Researcher: An arginine on a helix, with more positive charges on one side and nonpolar residues on the other, marks this site on the LpdD-like chaperone-like domain-containing protein from Propionispora.

The target is: MKTIELTKGSGRTKVTLICDRMGTGLVVRIFNEAEHIGAVAVGEYDHAHERASCSLINRLGHKDDVIALPVAHRIARKTKNPVCVIAGVHLDNITPSEISVLTYGYEKLVDEMLGMLEAGVI

The starting nanobody is: QVQLVESGGGLVQTGDSLRLSCAASGRTSYLYSMGWFRQAPGKERELVAAIRLLSGITYYADFAKGRFTISRDNAKNMLYLRMSSLKPEDTAVYYCAASVEFPGWSDEDEYDYWGQGTQVTVSS

Here is the predicted structure of the unmutated complex.
């Protein structure tokens, strides 16, 4: 089993995704240099209703659920398997431009990871 | 569950402006993306513009650039499309769509919720 490690951006907006397989499911971490456990989301696919369902744990004072929840939902929907997403991204005094770059970054990393899974890399 | 209701459509003349609104209700706190699509008679539905609700990142179809502006009011759960310099070819039913994820901007099968549409007719 291979670990996928992907990085996007530079400086303050650099973001990393690490994906590991756990049984039929995935454990996915999304973080920057200020890595921490900010939010945890578990996604699963409801085959009967053909949709993903997610549960979220958000730590006090953290807004990483903005990342964890949509990422978990997308991965569960695309893979139709369970996923645990751990998000830990923090920037002091973040600007609107930096939010845009970070958001683009983790969205791209997730879709790159999904492409690698489809191709059988992991 | 999320319900989307469009309003603001109507009959206007070439060169006019119009603002469409979309009210989202229900379990809206989990919405991540919203967008406007349109479908002219006999044509396939196409993206007009889309937005990531929290980051504010937007995307516009080529025909919309410079003429249309997507915006949102997260506190009111409202999505807007300001259309200016309207042309007869903008005549279509306009649909509001929403997703709890980050779909490819024009990938309509990845948008989870859809309104029933509002008609915009632009006369010569």
């Amino acid at each position: 089993m291979k670990t996928i490690e992907l990085t996007k951006g530079s400086g303050r907006t650099k973001v990393t995704l690490i994906c590991d397989r756990m049984g039929t499911g995935l454990v996915v971490r999304i973080f920057n240099e200020a890595e921490h456990i900010g939010a945890v989301a578990v996604g699963e696919y409801d085959h009967a209703h053909e949709r993903a369902s997610c549960s979220l744990i958000n730590r006090l004072g953290h807004k990483d659920d903005v990342i964890a929840l949509p990422v978990a939902h997308r991965i569960a929907r695309k893979t139709k398997n369970p996923v645990c997403v751990i998000a830990g991204v923090h920037l002091d005094n973040i600007t609107p431009s930096e939010i845009s770059v970070l958001t683009y970054g983790y969205e791209k990393l997730v879709d790159e990871m999904l492409g690698m899974l489809e191709a059988g890399v992991i | 569950q999320v319900q989307l209701v469009e309003s603001g459509g109507g009959l206007v003349q070439t060169g006019d402006s119009l603002r469409l609104s979309c009210a989202a209700s229900g379990r809206t706190s989990y919405l991540y993306s919203m967008g406007w699509f349109r479908q002219a008679p006999g044509k396939e539905r196409e993206l007009v513009a889309a937005i990531r609700l929290l980051s504010g990142i937007t995307y516009y179809a080529d025909f919309a650039k410079g003429r249309f502006t997507i915006s949102r009011d997260n506190a009111k759960n409202m999505l807007y499309l300001r259309m200016s310099s309207l042309k007869p070819e903008d005549t279509a039913v306009y649909y509001c769509a929403a997703s709890v994820e980050f779909p490819g901007w024009s990938d309509e099968d990845e948008y989870d919720y859809w309104g029933q549409g509002t008609q915009v007719t632009v006369s010569s």

Modeller: Every structure and binding effect here is predicted, not measured. Numbering runs sequentially along each chain, not by an antibody scheme, and that arginine is the target's R74. Each variant is compared with the template, the best design so far.

Researcher: The binder's F102, in CDR3, packs against the target's P70, V71, R74, E107 and V110, and its backbone hydrogen-bonds to R74. Is F102→D better, worse or the same?

Modeller: Far worse, by prediction, with no reliable pose. Aspartate probably cannot fill the ring's largely nonpolar niche, and it brings negative charge near the target's E107.

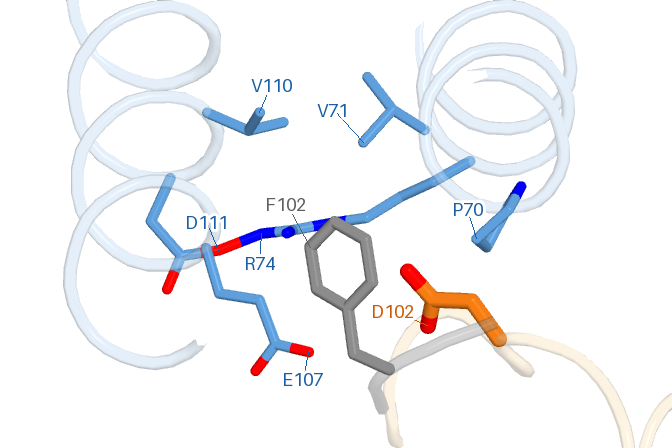
F102→D beside the target's P70, V71, R74, E107 and V110, with the old side chain gray, the new one orange and target residues blue. Each close-up shows one of several predicted models, with close polar atoms joined by dashes; a bond that most other predictions lack is treated as absent in the text.

Researcher: In CDR1, Y32 rests on the target's P70 and hydrogen-bonds to its Y106 and E107. In CDR2, L54 touches the target's V66. Which binds more strongly, Y32→T + L54→I or the template?

Modeller: The template is predicted to, by a wide margin, and the variant's placement is uncertain. Threonine may be too short for tyrosine's bonds, but either mutation could be responsible.

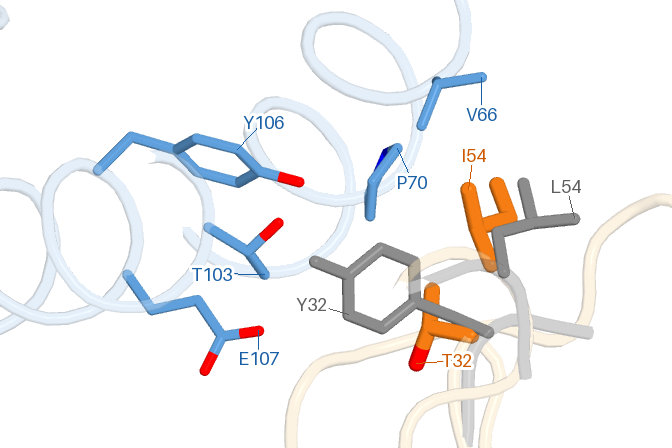
Y32→T + L54→I overlaid on the template's pose, near the target's V66, P70, Y106 and E107.

Researcher: Y32→F + G104→R alters that same tyrosine and a CDR3 glycine with no steady target contact. Gain or loss?

Modeller: A large predicted loss, without a trustworthy pose. Phenylalanine lacks the hydrogen-bonding hydroxyl, while arginine could distort the loop or repel the target's positive charges. These effects cannot be separated.

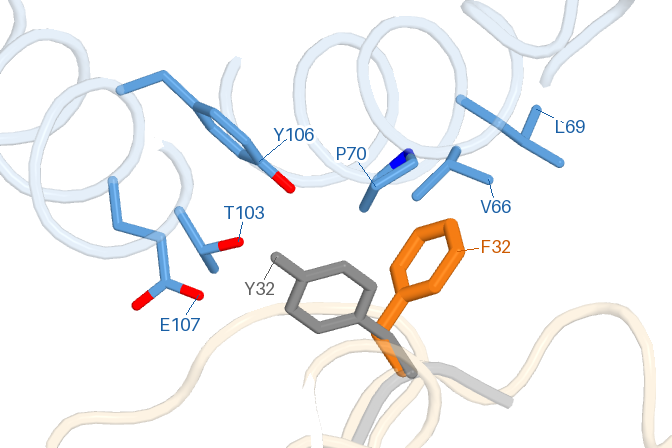
Y32→F overlaid on the template's pose, near the target's P70, Y106 and E107.

Researcher: Y30, in CDR1, lies against the target's L69. Does Y30→F strengthen the hold?

Modeller: No, predicted binding weakens. F30 only grazes L69, and the binder's E110 loses its salt bridge to the target's R77. The binder may sit a little differently, though the contacts show no specific job for the hydroxyl.

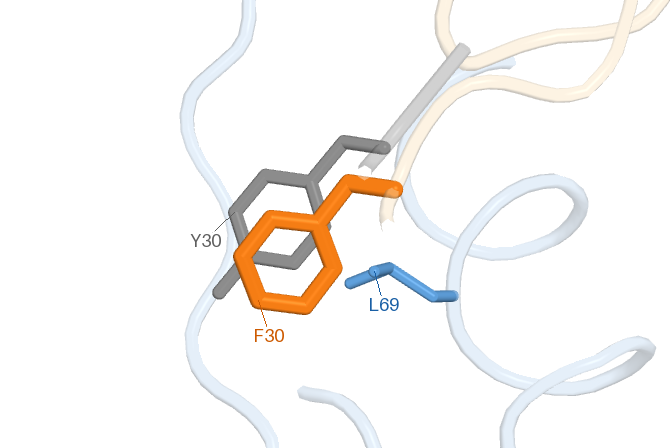
Y30→F beside the target's L69.

Researcher: L54→F replaces the leucine on the target's V66. Better, worse or the same?

Modeller: Better in the prediction, so it becomes the template. F54 still meets V66, and the binder's Y32 gains packing against the target's E107. The broader ring plausibly covers this nonpolar spot more fully.

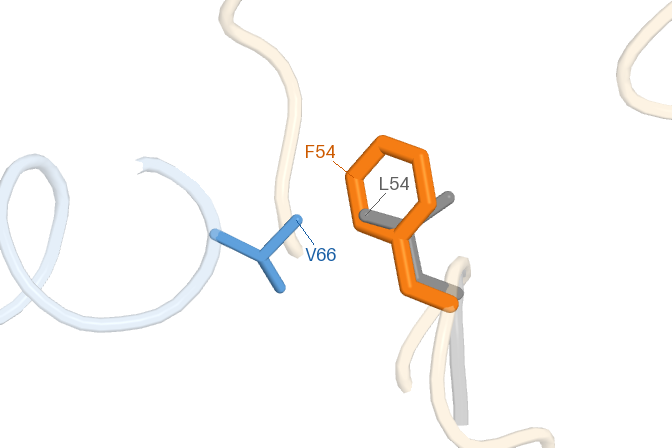
L54→F beside the target's V66.

Researcher: E101, in CDR3, forms salt bridges with the target's R74 and R77, hydrogen-bonds to H73 and the R74 backbone, and packs against all three. How does E101→D rank against the template?

Modeller: The variant is predicted to bind more strongly, and D101 is carried forward with F54. It keeps those bridges and hydrogen bonds, trading packing on R77 for packing on P70. A shorter acid may hold the same partners with less flexibility to give up.

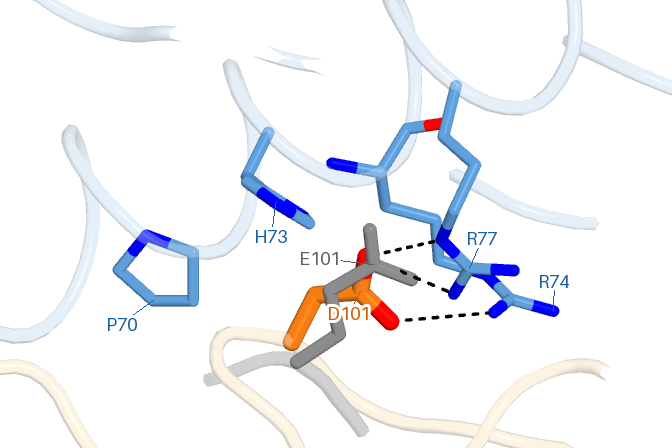
E101→D among the target's P70, H73, R74 and R77.

Researcher: On this template, Y30 still touches the target's L69. Is Y30→F a gain or a loss here?

Modeller: A wash, by prediction, so Y30 stays. This time F30 keeps the L69 packing, and the binder's E110 gains a backbone hydrogen bond with the target's R77. The hydroxyl's value seems to depend on the rest of the binder.

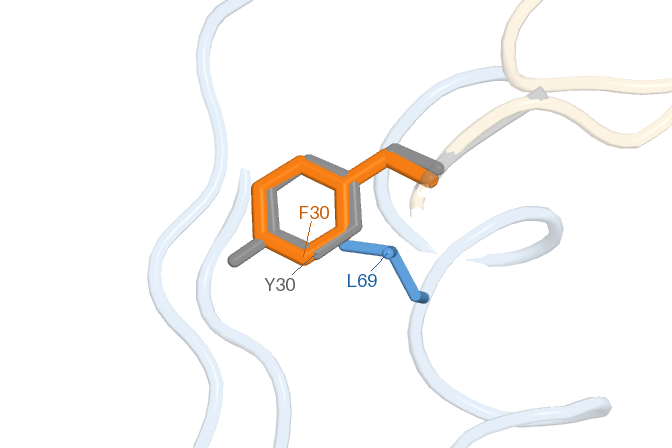
Y30→F beside the target's L69, in the design carrying F54 and D101.

Researcher: D101 engages the target's P70, H73, R74 and R77. Does D101→Q tighten binding?

Modeller: No, modelled binding is far weaker. Q101 hydrogen-bonds to R74 and touches both arginines, but loses the salt bridges and the contacts with H73 and P70. The binder's E110 also swaps its R77 bridge for a backbone hydrogen bond. Glutamine is about the size of the original glutamate, so the missing charge is the likely cause.

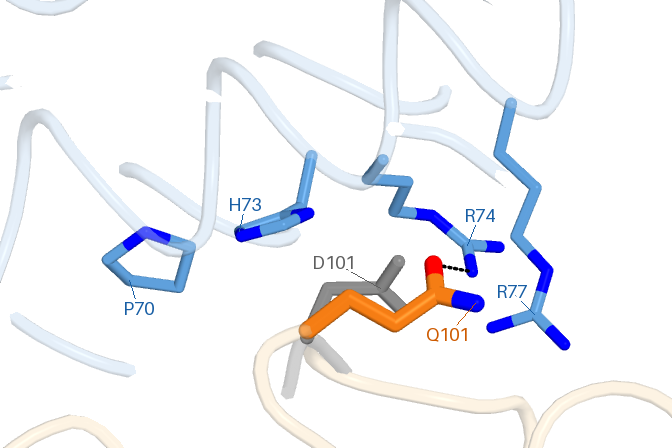
D101→Q among the target's P70, H73, R74 and R77.

Researcher: R52, in CDR2, forms a salt bridge with the target's E107, and the binder's G104 now brushes the target's R74. Is R52→S + G104→D better, worse or the same?

Modeller: It is predicted to be much worse, with no dependable pose. Serine cannot make that bridge, and replacing glycine may strain CDR3. Either could account for it.

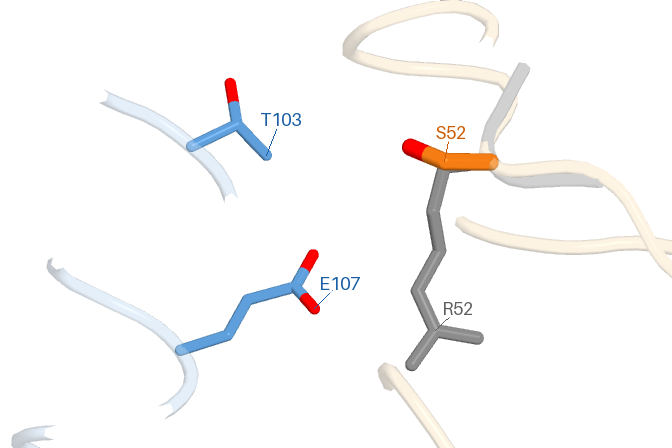
R52→S overlaid on the template's pose, near the target's T103 and E107.

Researcher: The binder's V100 leans on the target's H73, next to D101 with its arginine bridges. Which ranks higher, V100→Y + D101→Y or the template?

Modeller: The template, with far stronger predicted binding. Y100 keeps the H73 contact, while Y101 packs against the target's P70, H73, R74 and R77 and hydrogen-bonds to R77. Contacts shift elsewhere too, and the binder's E110 loses its R77 bridge. Packing probably cannot replace the charge at 101, though Y100 may share the blame.

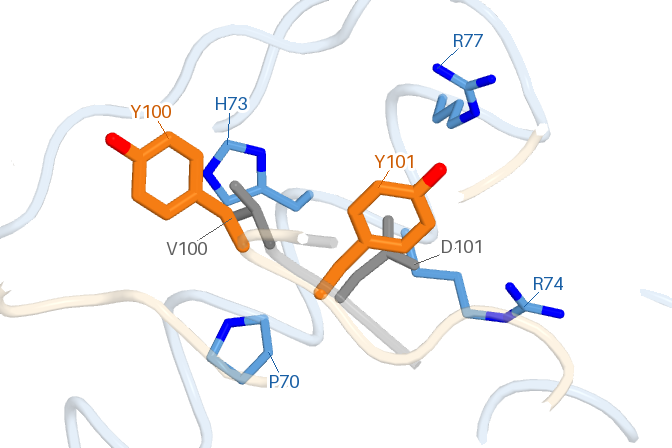
V100→Y + D101→Y among the target's P70, H73, R74 and R77.

Researcher: F102→S replaces the ring lying among the target's P70, V71, R74, E107 and V110. Gain or loss?

Modeller: A heavy loss in the model. S102 retains the backbone hydrogen bond to R74 but packs only against E107. That suggests the ring's nonpolar packing is what counts.

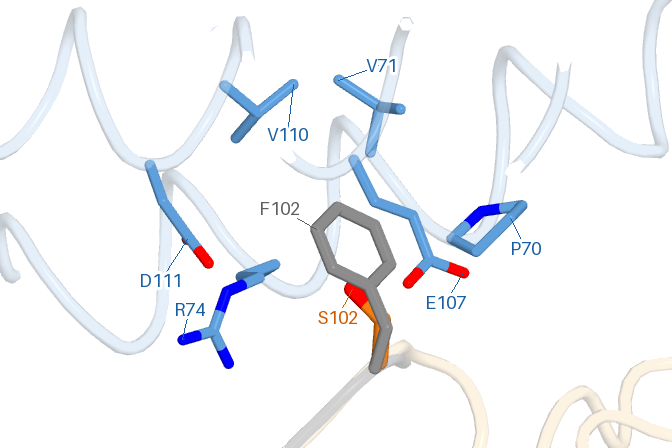
F102→S beside the target's P70, V71, R74, E107 and V110.

Researcher: Does F102→R, in that same niche, improve the grip?

Modeller: No, expected binding falls sharply, and no convincing pose emerges. Arginine has bulk, but would put positive charge beside the target's R74. Like aspartate and serine, it seems a poor substitute for a nonpolar ring.

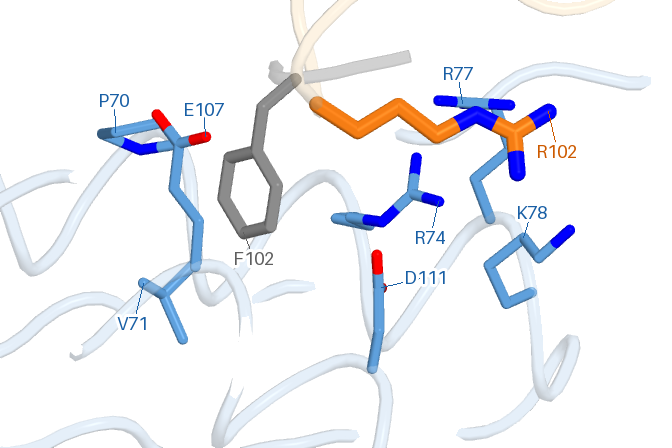
F102→R overlaid on the template's pose, near the target's P70, V71, R74 and E107.

Researcher: The binder's P103, in CDR3, makes only glancing contact with the target's R74. Is P103→A better, worse or the same?

Modeller: Far worse by prediction, with the pose unresolved. So slight a contact doesn't explain that. Proline restricts the backbone and may hold D101 and F102 in position.

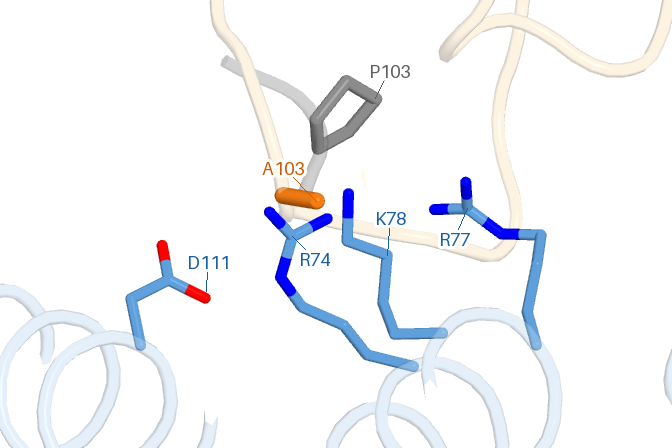
P103→A overlaid on the template's pose, near the target's R74, R77 and K78.

Researcher: D101 bridges to the target's R74 and R77, and the binder's E110, also in CDR3, to both of those and K78. Rank D101→N + E110→D against the template.

Modeller: The template is predicted to bind much more strongly, and the variant cannot be placed with confidence. Asparagine removes a charge, as glutamine did, and the shorter acid at 110 may fall short of its partners. Their shares are unknown.

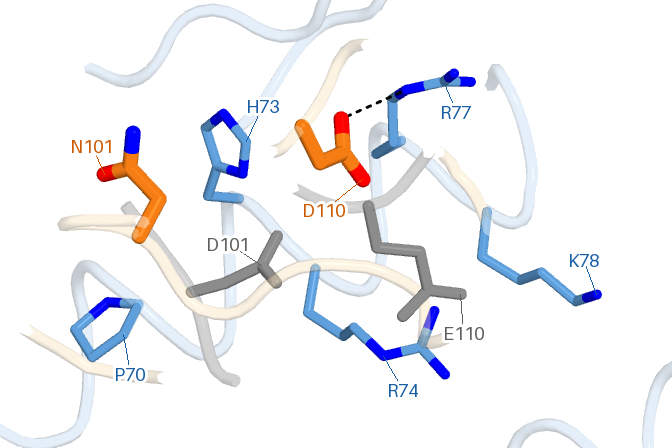
D101→N + E110→D near the target's H73, R74, R77 and K78.

Researcher: I57, in CDR2, sits against the target's S100 and T103, and the binder's V100 against the target's H73. Is I57→T + V100→L a gain or a loss?

Modeller: A predicted gain, and both are kept. T57 scarcely reaches the target's S100, while L100 stays on H73. Around the target's R77, the binder's S99 gains a hydrogen bond, D112 gains a salt bridge, and E110 exchanges its bridge for a backbone hydrogen bond. CDR3 may settle better there, but neither mutation can be credited alone.

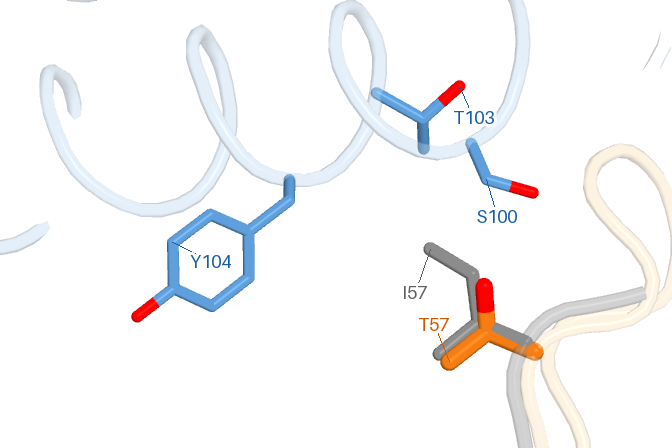
I57→T beside the target's S100, T103 and Y104.

Researcher: Which design is best overall?

Modeller: The one carrying L54→F + I57→T + V100→L + E101→D. It is predicted to bind far better than the start, with a confidently modelled interface in which F54 also reaches the target's I99.

Its sequence is: QVQLVESGGGLVQTGDSLRLSCAASGRTSYLYSMGWFRQAPGKERELVAAIRLFSGTTYYADFAKGRFTISRDNAKNMLYLRMSSLKPEDTAVYYCAASLDFPGWSDEDEYDYWGQGTQVTVSS

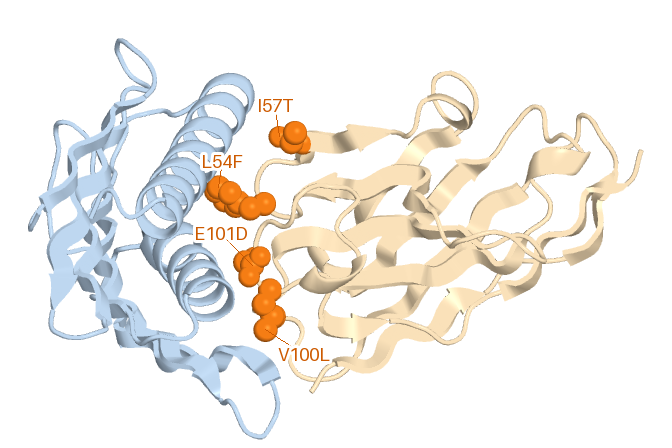
The final complex, with the target pale blue, the binder pale orange and side chains that differ from the start as orange spheres.

Researcher: What does this target want from a binder?

Modeller: The predictions favor a nonpolar ring at binder position 102, proline at 103, and an acid at 101, preferably aspartate, facing the target's H73, R74 and R77. The binder's E110 and D112 add negative charge along that basic patch. Phenylalanine at 54 suits the target's V66, and leucine at 100 is favored together with threonine at 57.

The binder's Y32 and R52, which meet the target's E107, look worth keeping, as does G104, though none is changed alone. The predictions argue against polar or charged side chains at 102, neutral ones at 101 and alanine at 103, and show no benefit from removing the Y30 hydroxyl.